Reshaping an antibody against a Lactococcus garvieae SIS domain protein

The target is an SIS domain-containing protein from Lactococcus garvieae.

Its sequence is: MSPEYTALIDEAAKLIEETEYTVFMGVGTSGALADYGTKYFNNAGLPAFEVIDPYQPLMTNNAKTMTVVALSISGKTNFIIAQIIAYKRDGVKVIAITNEANNTMANMADISIPYNVAHEGSKVHALGNLTTQLPVMAILEQLAHKTQERRQNKKDKRTDNTFKSNFI

The starting antibody Fv, numbered sequentially along its heavy (H:) and light (L:) chains, is: VH: DVKLVESGGGLVKLGGSLKLSCAASGFTFSDYEMSWVRQTPEKRLELVATINSSGSTTYHPDTMKGRFTISRDNAKNTLYLQMSSLKSEDTALYYCARPQFLSGSAMAYWGQGTTLTVSS VL: DVVMTQTPLSLPVSLGDPASISCRSSQSDDPILLFLDVHWYLQKPGQSPKLLIYKTSRRASGVPDKFSGSGSGTDFTLKISRVEAEDQGVYFCSQQLDYSTTFGGGTKLEIK

Predicted complex (target, then binder):
């Protein structure tokens, strides 16, 4: 990974660390990756939830409670954009993971993480998107590991070394 | 060290055509979107075109659409602007620009520009 | 379509005094526009634009802490705590949605 990507992952992990839990959202294959990220974070001891119904987002009156990670290949998925508007009105911080660096979600997000792979449409379904999302899985795992590392460093600075573990 | 060098400007008659180039070095060119921005004689800055990192998606404001085509050659680390049907209001200093970060929209790196003058 | 309006257009300032520049985006019914950031550039005489502030309030690398940005929604401000001779030039704000970038008209800052 380039130094710019490493710094970007660190900044996103810092944002996640500053809240109590992470909320993942996406639709279609990005929805499957939101579920993956949710499970991976919880396995790493990082509390996480998935938005299952894009029309019923998790509500919060405390912006410091959660960070949202929004997944979309195009960055122009209308349901996700509507959720981002609602969260940002409540002061919730949003991380966008999209293929290209520039799109509506990226412009609205507090942090945008692009993966820049070639677009691939479906030959069978006109609306199908076969653009690889393997980089998204890598980004989600790196976010989990970096957030976990940042929490351990914070515990070490407090000189509380009672137990270092894979659980928070 | 990021370096952007524009070339290809000059004097062109109304209705003429010209192709601008921007040579990029000091960074992985294929990772970044790129833009052309012009500065008019009145010193106003205007976006001319933007192209994504792969070259598959381009944007032109309505006033340039159909007349200007942005393109890139990632193997040659070069950004292009093909201009046709030139009008007097196209007289400007044309900059090549790159965003600060892979994720950022802010244009942190600018060339020194190449001047296009459209004469009657 | 976003229009960025800068005020003032000309800003004469005494050496050592503070300066403040306003950037206002056009009003729209589209709620997306209320959550977009603004970037600030300085173009010194004879030079290309240089990024000062990105994402409304973050200083670009090498930019002194006398420059600060703030704002949200449609109203954004660039402040310079103590103006020096090297701060002279034209200041531009910008906002981007997708691949469309719009620049403000510029504010010329001069030492009196």
């Amino acid at each position: 990974m380039s130094p710019e990507y490493t710094a970007l992952i660190d900044e996103a992990a810092k944002l996640i660390e500053e809240t109590e839990y992470t909320v993942f959202m996406g639709v279609g294959t990005s929805g499957a990756l939101a579920d993956y990220g949710t499970k991976y974070f919880n396995n790493a001891g990082l509390p996480a939830f998935e938005v299952i119904d894009p029309y019923q987002p998790l509500m919060t009156n405390n912006a410091k409670t959660m960070t949202v990670v929004a997944l979309s290949i195009s960055g122009k998925t209308n349901f996700i954009i509507a959720q981002i508007i609602a969260y940002k009105r409540d002061g919730v911080k949003v991380i966008a993971i999209t293929n290209e660096a520039n799109n509506t979600m990226a412009n609205m997000a507090d942090i945008s993480i692009p993966y820049n792979v070639a677009h691939e449409g479906s030959k069978v379904h006109a609306l199908g998107n076969l653009t690889t999302q393997l980089p998204v899985m890598a980004i989600l795992e790196q976010l989990a590991h970096k957030t976990q590392e940042r929490r351990q460093n914070k515990k070490d600075k407090r000189t509380d070394n009672t137990f270092k573990s894979n659980f928070i | 060290d990021v370096k952007l060098v524009e070339s290809g400007g000059g004097l062109v008659k109304l209705g003429g055509s010209l192709k601008l180039s921007c040579a990029a070095s000091g960074f992985t060119f294929s990772d970044y979107e790129m833009s052309w921005v012009r500065q008019t004689p009145e010193k106003r800055l205007e976006l001319v075109a933007t192209i994504n990192s792969s070259g598959s998606t381009t944007y032109h404001p309505d006033t340039m659409k159909g007349r200007f085509t942005i393109s890139r050659d990632n193997a040659k680390n070069t950004l292009y602007l093909q201009m046709s049907s030139l009008k007097s209001e196209d007289t400007a200093l044309y900059y090549c620009a790159r965003p600060q970060f892979l994720s950022g929209s802010a244009m942190a790196y600018w060339g020194q520009g190449t001047t296009l003058t459209v004469s009657s | 379509d976003v229009v960025m309006t800068q005020t003032p257009l000309s800003l004469p300032v005494s050496l050592g005094d503070p300066a403040s520049i306003s950037c206002r985006s056009s009003q729209s019914d589209d709620p997306i526009l209320l959550f977009l950031d603004v970037h600030w550039y300085l173009q010194k005489p004879g030079q290309s634009p240089k990024l000062l502030i990105y994402k409304t309030s973050r200083r670009a690398s090498g930019v002194p802490d006398k420059f600060s940005g703030s704002g949200s929604g449609t109203d954004f401000t660039l402040k310079i705590s103590r103006v020096e001779a090297e701060d002279q030039g034209v200041y531009f704000c910008s906002q981007q949605l997708d691949y469309s970038t719009t620049f403000g008209g510029g504010t010329k800052l001069e030492i009196k």

All the structures and outcomes we discuss are computed rather than measured, and real binding may differ.

We begin with alanine in place of L:Lys55 and histidine in place of L:Leu97, a variant predicted to bind far more loosely than the starting design. L:Lys55, in CDR-L2, hydrogen bonds to the backbone of the target's Ala109, which alanine's side chain cannot do. L:Leu97, in CDR-L3, rests against the target's Thr104, where histidine would bring a more polar ring. The model cannot place this variant reliably, so either swap could be responsible. The starting design remains the running best.

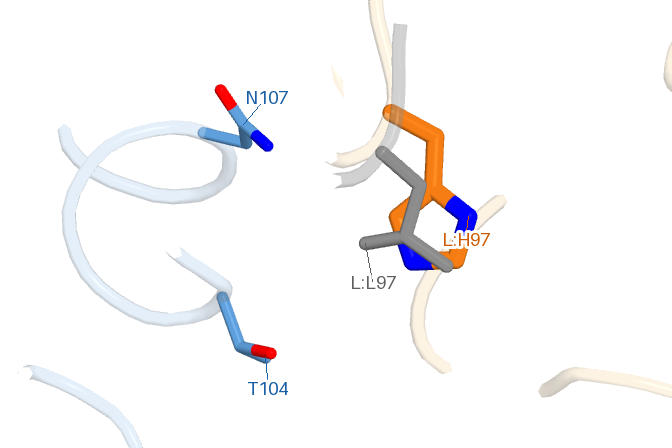
Histidine in place of L:Leu97 near the target's Thr104 and Asn107, with the old side chain gray, the new one orange and target residues blue. Throughout, dashed lines are the polar contacts of just the one model drawn; the text counts only contacts that most of the models share.

Next come glycine in place of L:Leu36 and threonine in place of L:Asp98, and the predicted affinity trails that of the running best. L:Leu36, in CDR-L1, lies against the target's Asn107, and glycine keeps no lasting contact. L:Asp98, in CDR-L3, touches the target's Asn103, hydrogen bonds to Thr104 and its backbone, and uses its own backbone to bond to Asn107. Threonine trades all this for packing and a backbone hydrogen bond at Asn102. CDR-L1 also loses its hold on the target's Ile81 and Ile85, and small gains elsewhere apparently cannot compensate.

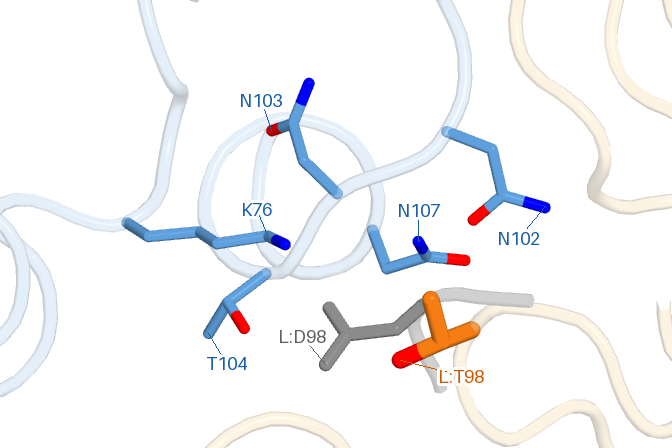
Threonine in place of L:Asp98, with the target's Asn102, Asn103, Thr104 and Asn107.

With phenylalanine in place of H:Leu102 and arginine in place of L:Leu97, the modelled affinity falls sharply. These leucines, in CDR-H3 and CDR-L3, touch the target's Tyr5 and Thr104 respectively. One swap adds a rigid ring and the other a long, charged side chain. Either might fit poorly, but there is no trustworthy pose to tell us.

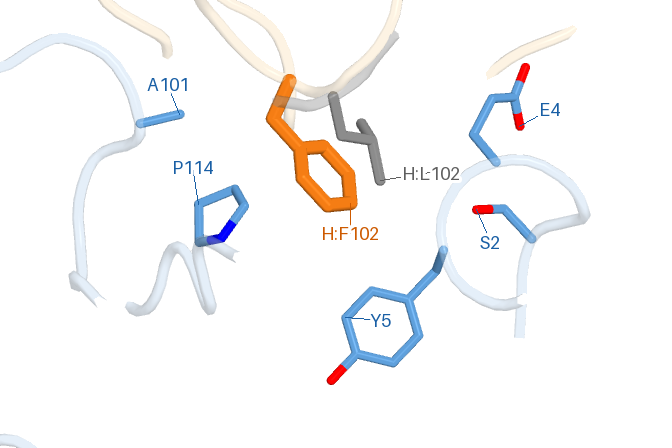
Phenylalanine in place of H:Leu102, with the target's Glu4, Tyr5 and Pro114.

If we put threonine in place of H:Ser105 and aspartate in place of L:Phe35, binding is expected to be much poorer. H:Ser105, in CDR-H3, only grazes the target's Asn102 and Asn107. L:Phe35, in CDR-L1, lays its ring against the target's Lys88, Arg89 and Met108. Those positive charges might seem to invite an aspartate, yet the variant finds no convincing pose. The long stems of lysine and arginine are greasy, so losing the ring is a plausible cause, though the swaps are not tested apart.

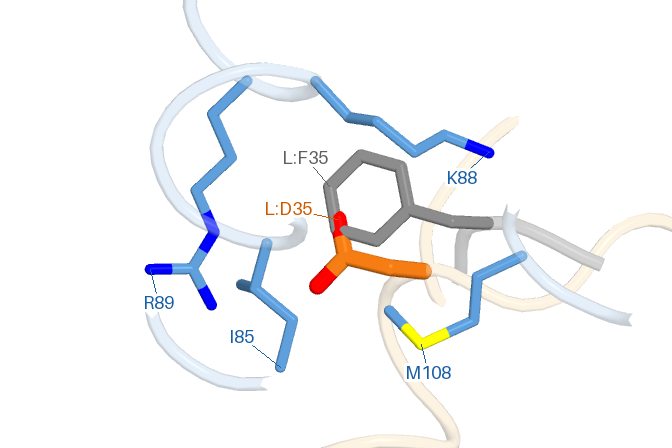
Aspartate in place of L:Phe35, with the target's Lys88, Arg89 and Met108.

Now take threonine in place of H:Tyr32 and phenylalanine in place of L:Tyr99: in predicted binding, this variant is about level with the running best. H:Tyr32, in CDR-H1, only brushes the target's Glu4, and threonine makes no stable contact. L:Tyr99, in CDR-L3, hydrogen bonds to the target's Glu100 and leans on Asn102, while phenylalanine, lacking the hydroxyl, hardly reaches either. That bond may be worth little, or new packing between H:Leu102 and the target's Leu8 may offset its loss. We keep the starting design.

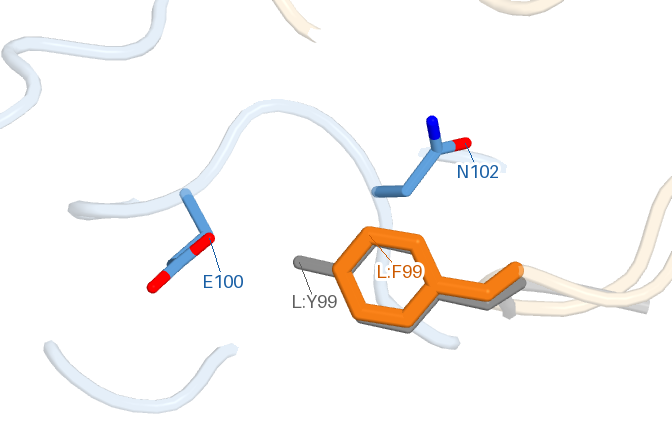
Phenylalanine in place of L:Tyr99, with the target's Glu100 and Asn102.

The affinity expected from histidine in place of H:Ser56 and tryptophan in place of L:Pro31 lies far below that of the running best. H:Ser56, in CDR-H2, skims the target's Glu100, and L:Pro31, in CDR-L1, sits against the target's helix at Ile85. Both swaps add bulk, and removing proline also frees the loop's backbone. Crowding or a changed loop shape is possible, but the pose is too uncertain to read.

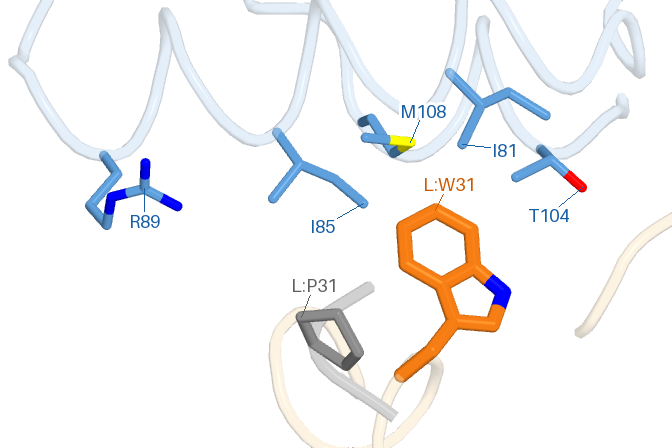
Tryptophan in place of L:Pro31, with the target's Ile81, Ile85 and Met108.

With serine in place of H:Thr57 and serine in place of L:Asp98, predicted affinity drops steeply. In CDR-H2, old and new side chains alike make only a glancing contact with the target's Glu100. L:Ser98 keeps its backbone bond to the target's Asn107 but loses Asn103 and the hydrogen bonds to Thr104. That points toward the aspartate, whose carboxylate offers hydrogen bond acceptors that a lone hydroxyl may not replace.

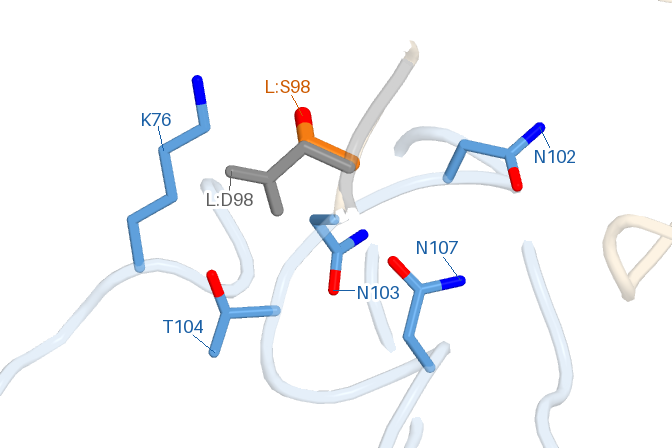
Serine in place of L:Asp98, with the target's Asn103, Thr104 and Asn107.

If we put aspartate in place of H:Gln100 and valine in place of L:Ile32, binding is expected to be better. In CDR-L1, the shorter valine gives up the target's Ile81 but keeps Thr104 and Met108. In CDR-H3, the glutamine has no settled contact, and the aspartate ends up near the target's Glu4, a like charge that should repel it. The neighbors are more informative: H:Arg98 gains a salt bridge to Glu4, and H:Phe101 now packs against the target's Tyr5 and Leu8. Perhaps the heavy chain settles differently against this helix, though we cannot credit either swap alone. This variant becomes the running best.

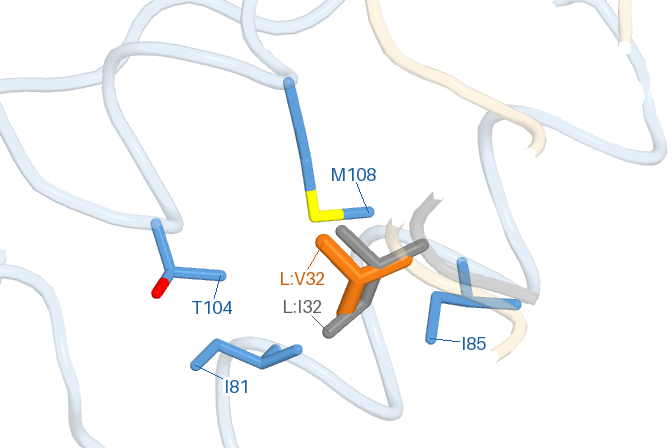
Valine in place of L:Ile32, with the target's Ile81, Thr104 and Met108.

Building on it, we try tyrosine in place of H:Phe101 and serine in place of H:Leu102, a variant predicted to bind more tightly than the running best. H:Phe101 contacts the target's Glu4, Tyr5, Leu8 and Pro114. Tyrosine keeps Glu4 and Pro114, exchanges the others for Ser2 and Ala101, and adds a hydrogen bond from its backbone to Glu4. H:Leu102 lies along the target's Ala7, Leu8 and Glu11, whereas serine touches Glu4. Meanwhile H:Glu33 moves its hydrogen bond from the target's Asn102 to the backbone of Ala101. The more polar pair seems to suit the exposed start of the helix, and we carry both swaps forward in the new running best.

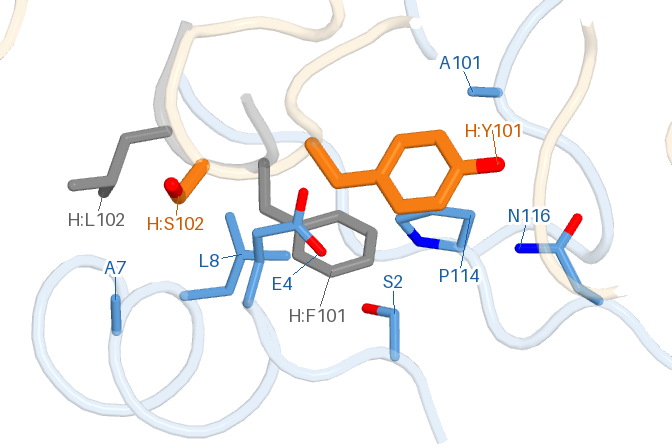
Tyrosine in place of H:Phe101 and serine in place of H:Leu102, with the target's Ser2, Glu4, Leu8, Ala101 and Pro114.

The computed affinity with phenylalanine in place of L:Leu36 and glutamine in place of L:Asp98 falls well short of the running best. Phenylalanine keeps the target's Asn107 and adds Met108. Glutamine retains a hydrogen bond to Thr104 and bonds through its backbone to Asn102, but loses Asn103, Asn107 and the backbone of Thr104. H:Glu33 also lets go of the target's Ala101. Threonine, serine and glutamine all fail to reproduce the aspartate's network, suggesting that its charge and length matter, although each comes with another swap.

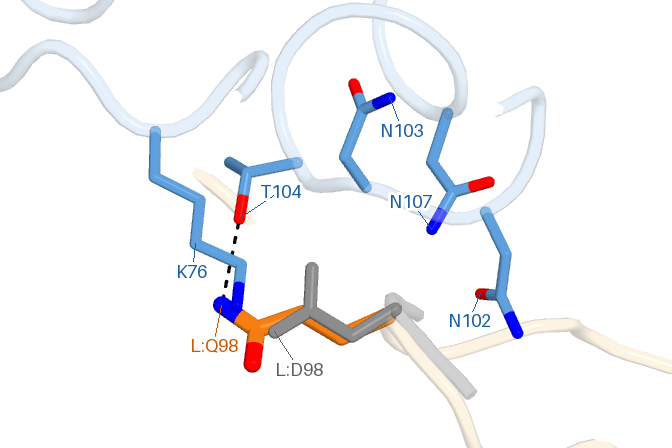
Glutamine in place of L:Asp98, with the target's Asn102, Asn103, Thr104 and Asn107.

With methionine in place of H:Tyr101 and glutamine in place of H:Ser102, modelled affinity falls a long way. Methionine keeps the backbone bond to the target's Glu4 and touches Tyr5, but loses Ser2, Ala101 and Pro114. Glutamine leaves Glu4 to touch Ala7 and hydrogen bond to Glu11, and H:Glu33 returns to the target's Asn102. The new bond seems a poor exchange for a ring that links the helix to neighboring parts of the target.

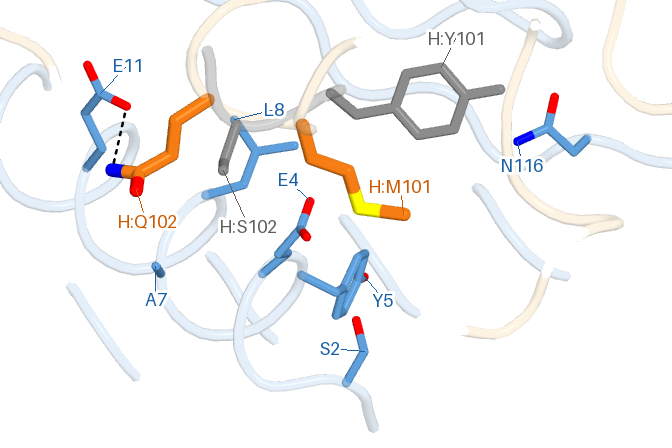
Methionine in place of H:Tyr101 and glutamine in place of H:Ser102, with the target's Glu4, Tyr5, Ala7 and Glu11.

If we put lysine in place of H:Arg98 and glutamate in place of H:Asp100, binding is expected to be much weaker. Both CDR-H3 swaps preserve charge, yet neither new side chain holds a contact with the target. The salt bridge to Glu4 disappears, H:Tyr32 loses the hydrogen bond and packing it has there in the running best, and H:Asp31 loses its backbone bond to the target's Asn116. New bonds to Asn102 and Asn107 do not appear to compensate. Around Glu4, shape seems to matter as well as charge.

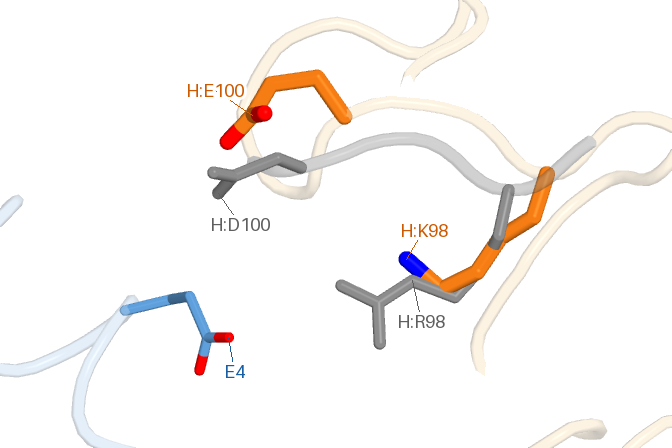
Lysine in place of H:Arg98 and glutamate in place of H:Asp100, with the target's Glu4.

Now we combine phenylalanine in place of H:Tyr32 with lysine in place of H:Arg98, and the variant is predicted to bind more loosely than the running best. This time lysine does keep the salt bridge to the target's Glu4, so its loss in the previous variant may owe something to H:Glu100. Phenylalanine still touches Glu4 but cannot hydrogen bond to it, and the H:Tyr101 backbone bond and H:Ser102 contact there vanish too. The tyrosine hydroxyl, hardly missed earlier, may matter now that it belongs to a network, though lysine could share the blame.

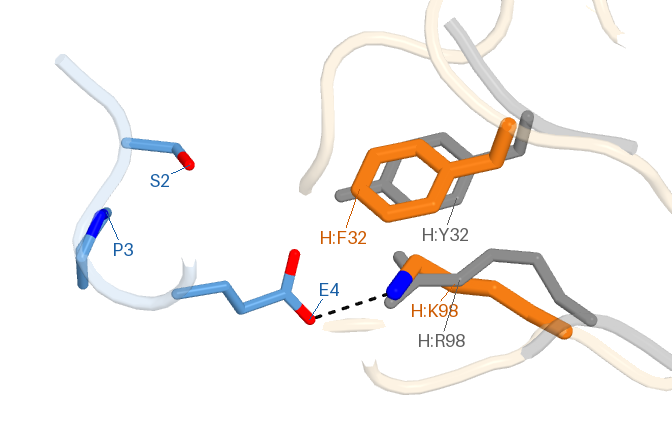
Phenylalanine in place of H:Tyr32 and lysine in place of H:Arg98, with the target's Ser2, Pro3 and Glu4.

The predicted affinity conferred by valine in place of H:Tyr101 and glutamate in place of L:Leu36 trails the running best by a wide margin. Valine is probably too short to span the target's Ser2, Glu4, Ala101 and Pro114 as tyrosine does, and glutamate puts a charge where leucine lies against Asn107. No dependable pose emerges, so these explanations remain guesses.

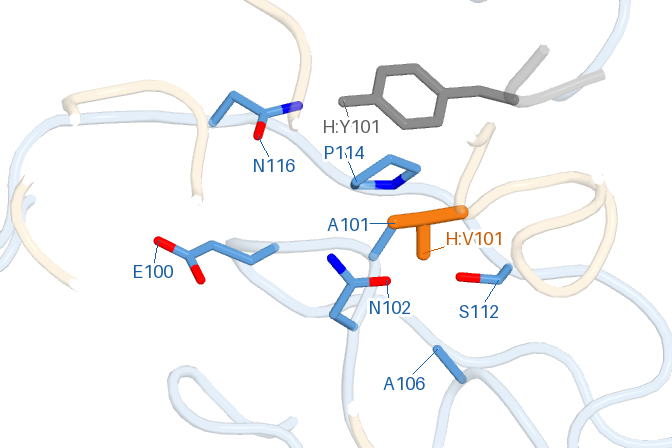
Valine in place of H:Tyr101, laid onto the earlier design's pose, with the target's Ala101, Ser112 and Pro114.

The best design overall therefore carries H:Asp100, H:Tyr101, H:Ser102 and L:Val32. Its interface is modelled with confidence, and it is predicted to bind far better than the starting design.

Its sequence is: VH: DVKLVESGGGLVKLGGSLKLSCAASGFTFSDYEMSWVRQTPEKRLELVATINSSGSTTYHPDTMKGRFTISRDNAKNTLYLQMSSLKSEDTALYYCARPDYSSGSAMAYWGQGTTLTVSS VL: DVVMTQTPLSLPVSLGDPASISCRSSQSDDPVLLFLDVHWYLQKPGQSPKLLIYKTSRRASGVPDKFSGSGSGTDFTLKISRVEAEDQGVYFCSQQLDYSTTFGGGTKLEIK

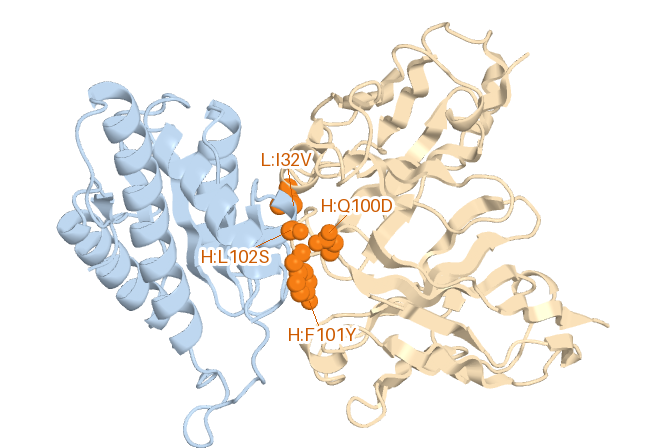
The whole final complex, with the target pale blue, the binder pale orange and the side chains that differ from the start as orange spheres.

So what does this target want? On the heavy chain, the predictions favor a cluster around the target's Glu4: arginine at H:98 for the salt bridge, tyrosine at H:32 for a hydrogen bond, tyrosine at H:101 reaching across to Ala101 and Pro114, and a small serine at H:102. Aspartate at H:100 belongs to the favored combination despite its like charge. H:Asp31, H:Glu33 and H:Asn52 add hydrogen bonds to the target's Asn116, Ala101 and Glu100, but are never varied.

On the light chain, the predictions favor aspartate at L:98 against the target's loop and helix from Asn103 to Asn107. Beside it they favor nonpolar packing from L:Pro31, L:Val32, L:Phe35, L:Leu36 and L:Leu97, and keeping L:Lys55 for the backbone of the target's Ala109. The hydroxyl of L:Tyr99 looks more negotiable. Since every swap comes in a pair, these preferences are inferences, but the predictions argue against putting charge or extra bulk into those nonpolar positions, removing the ring at H:101, or assuming that a similar side chain will preserve a hydrogen bond network.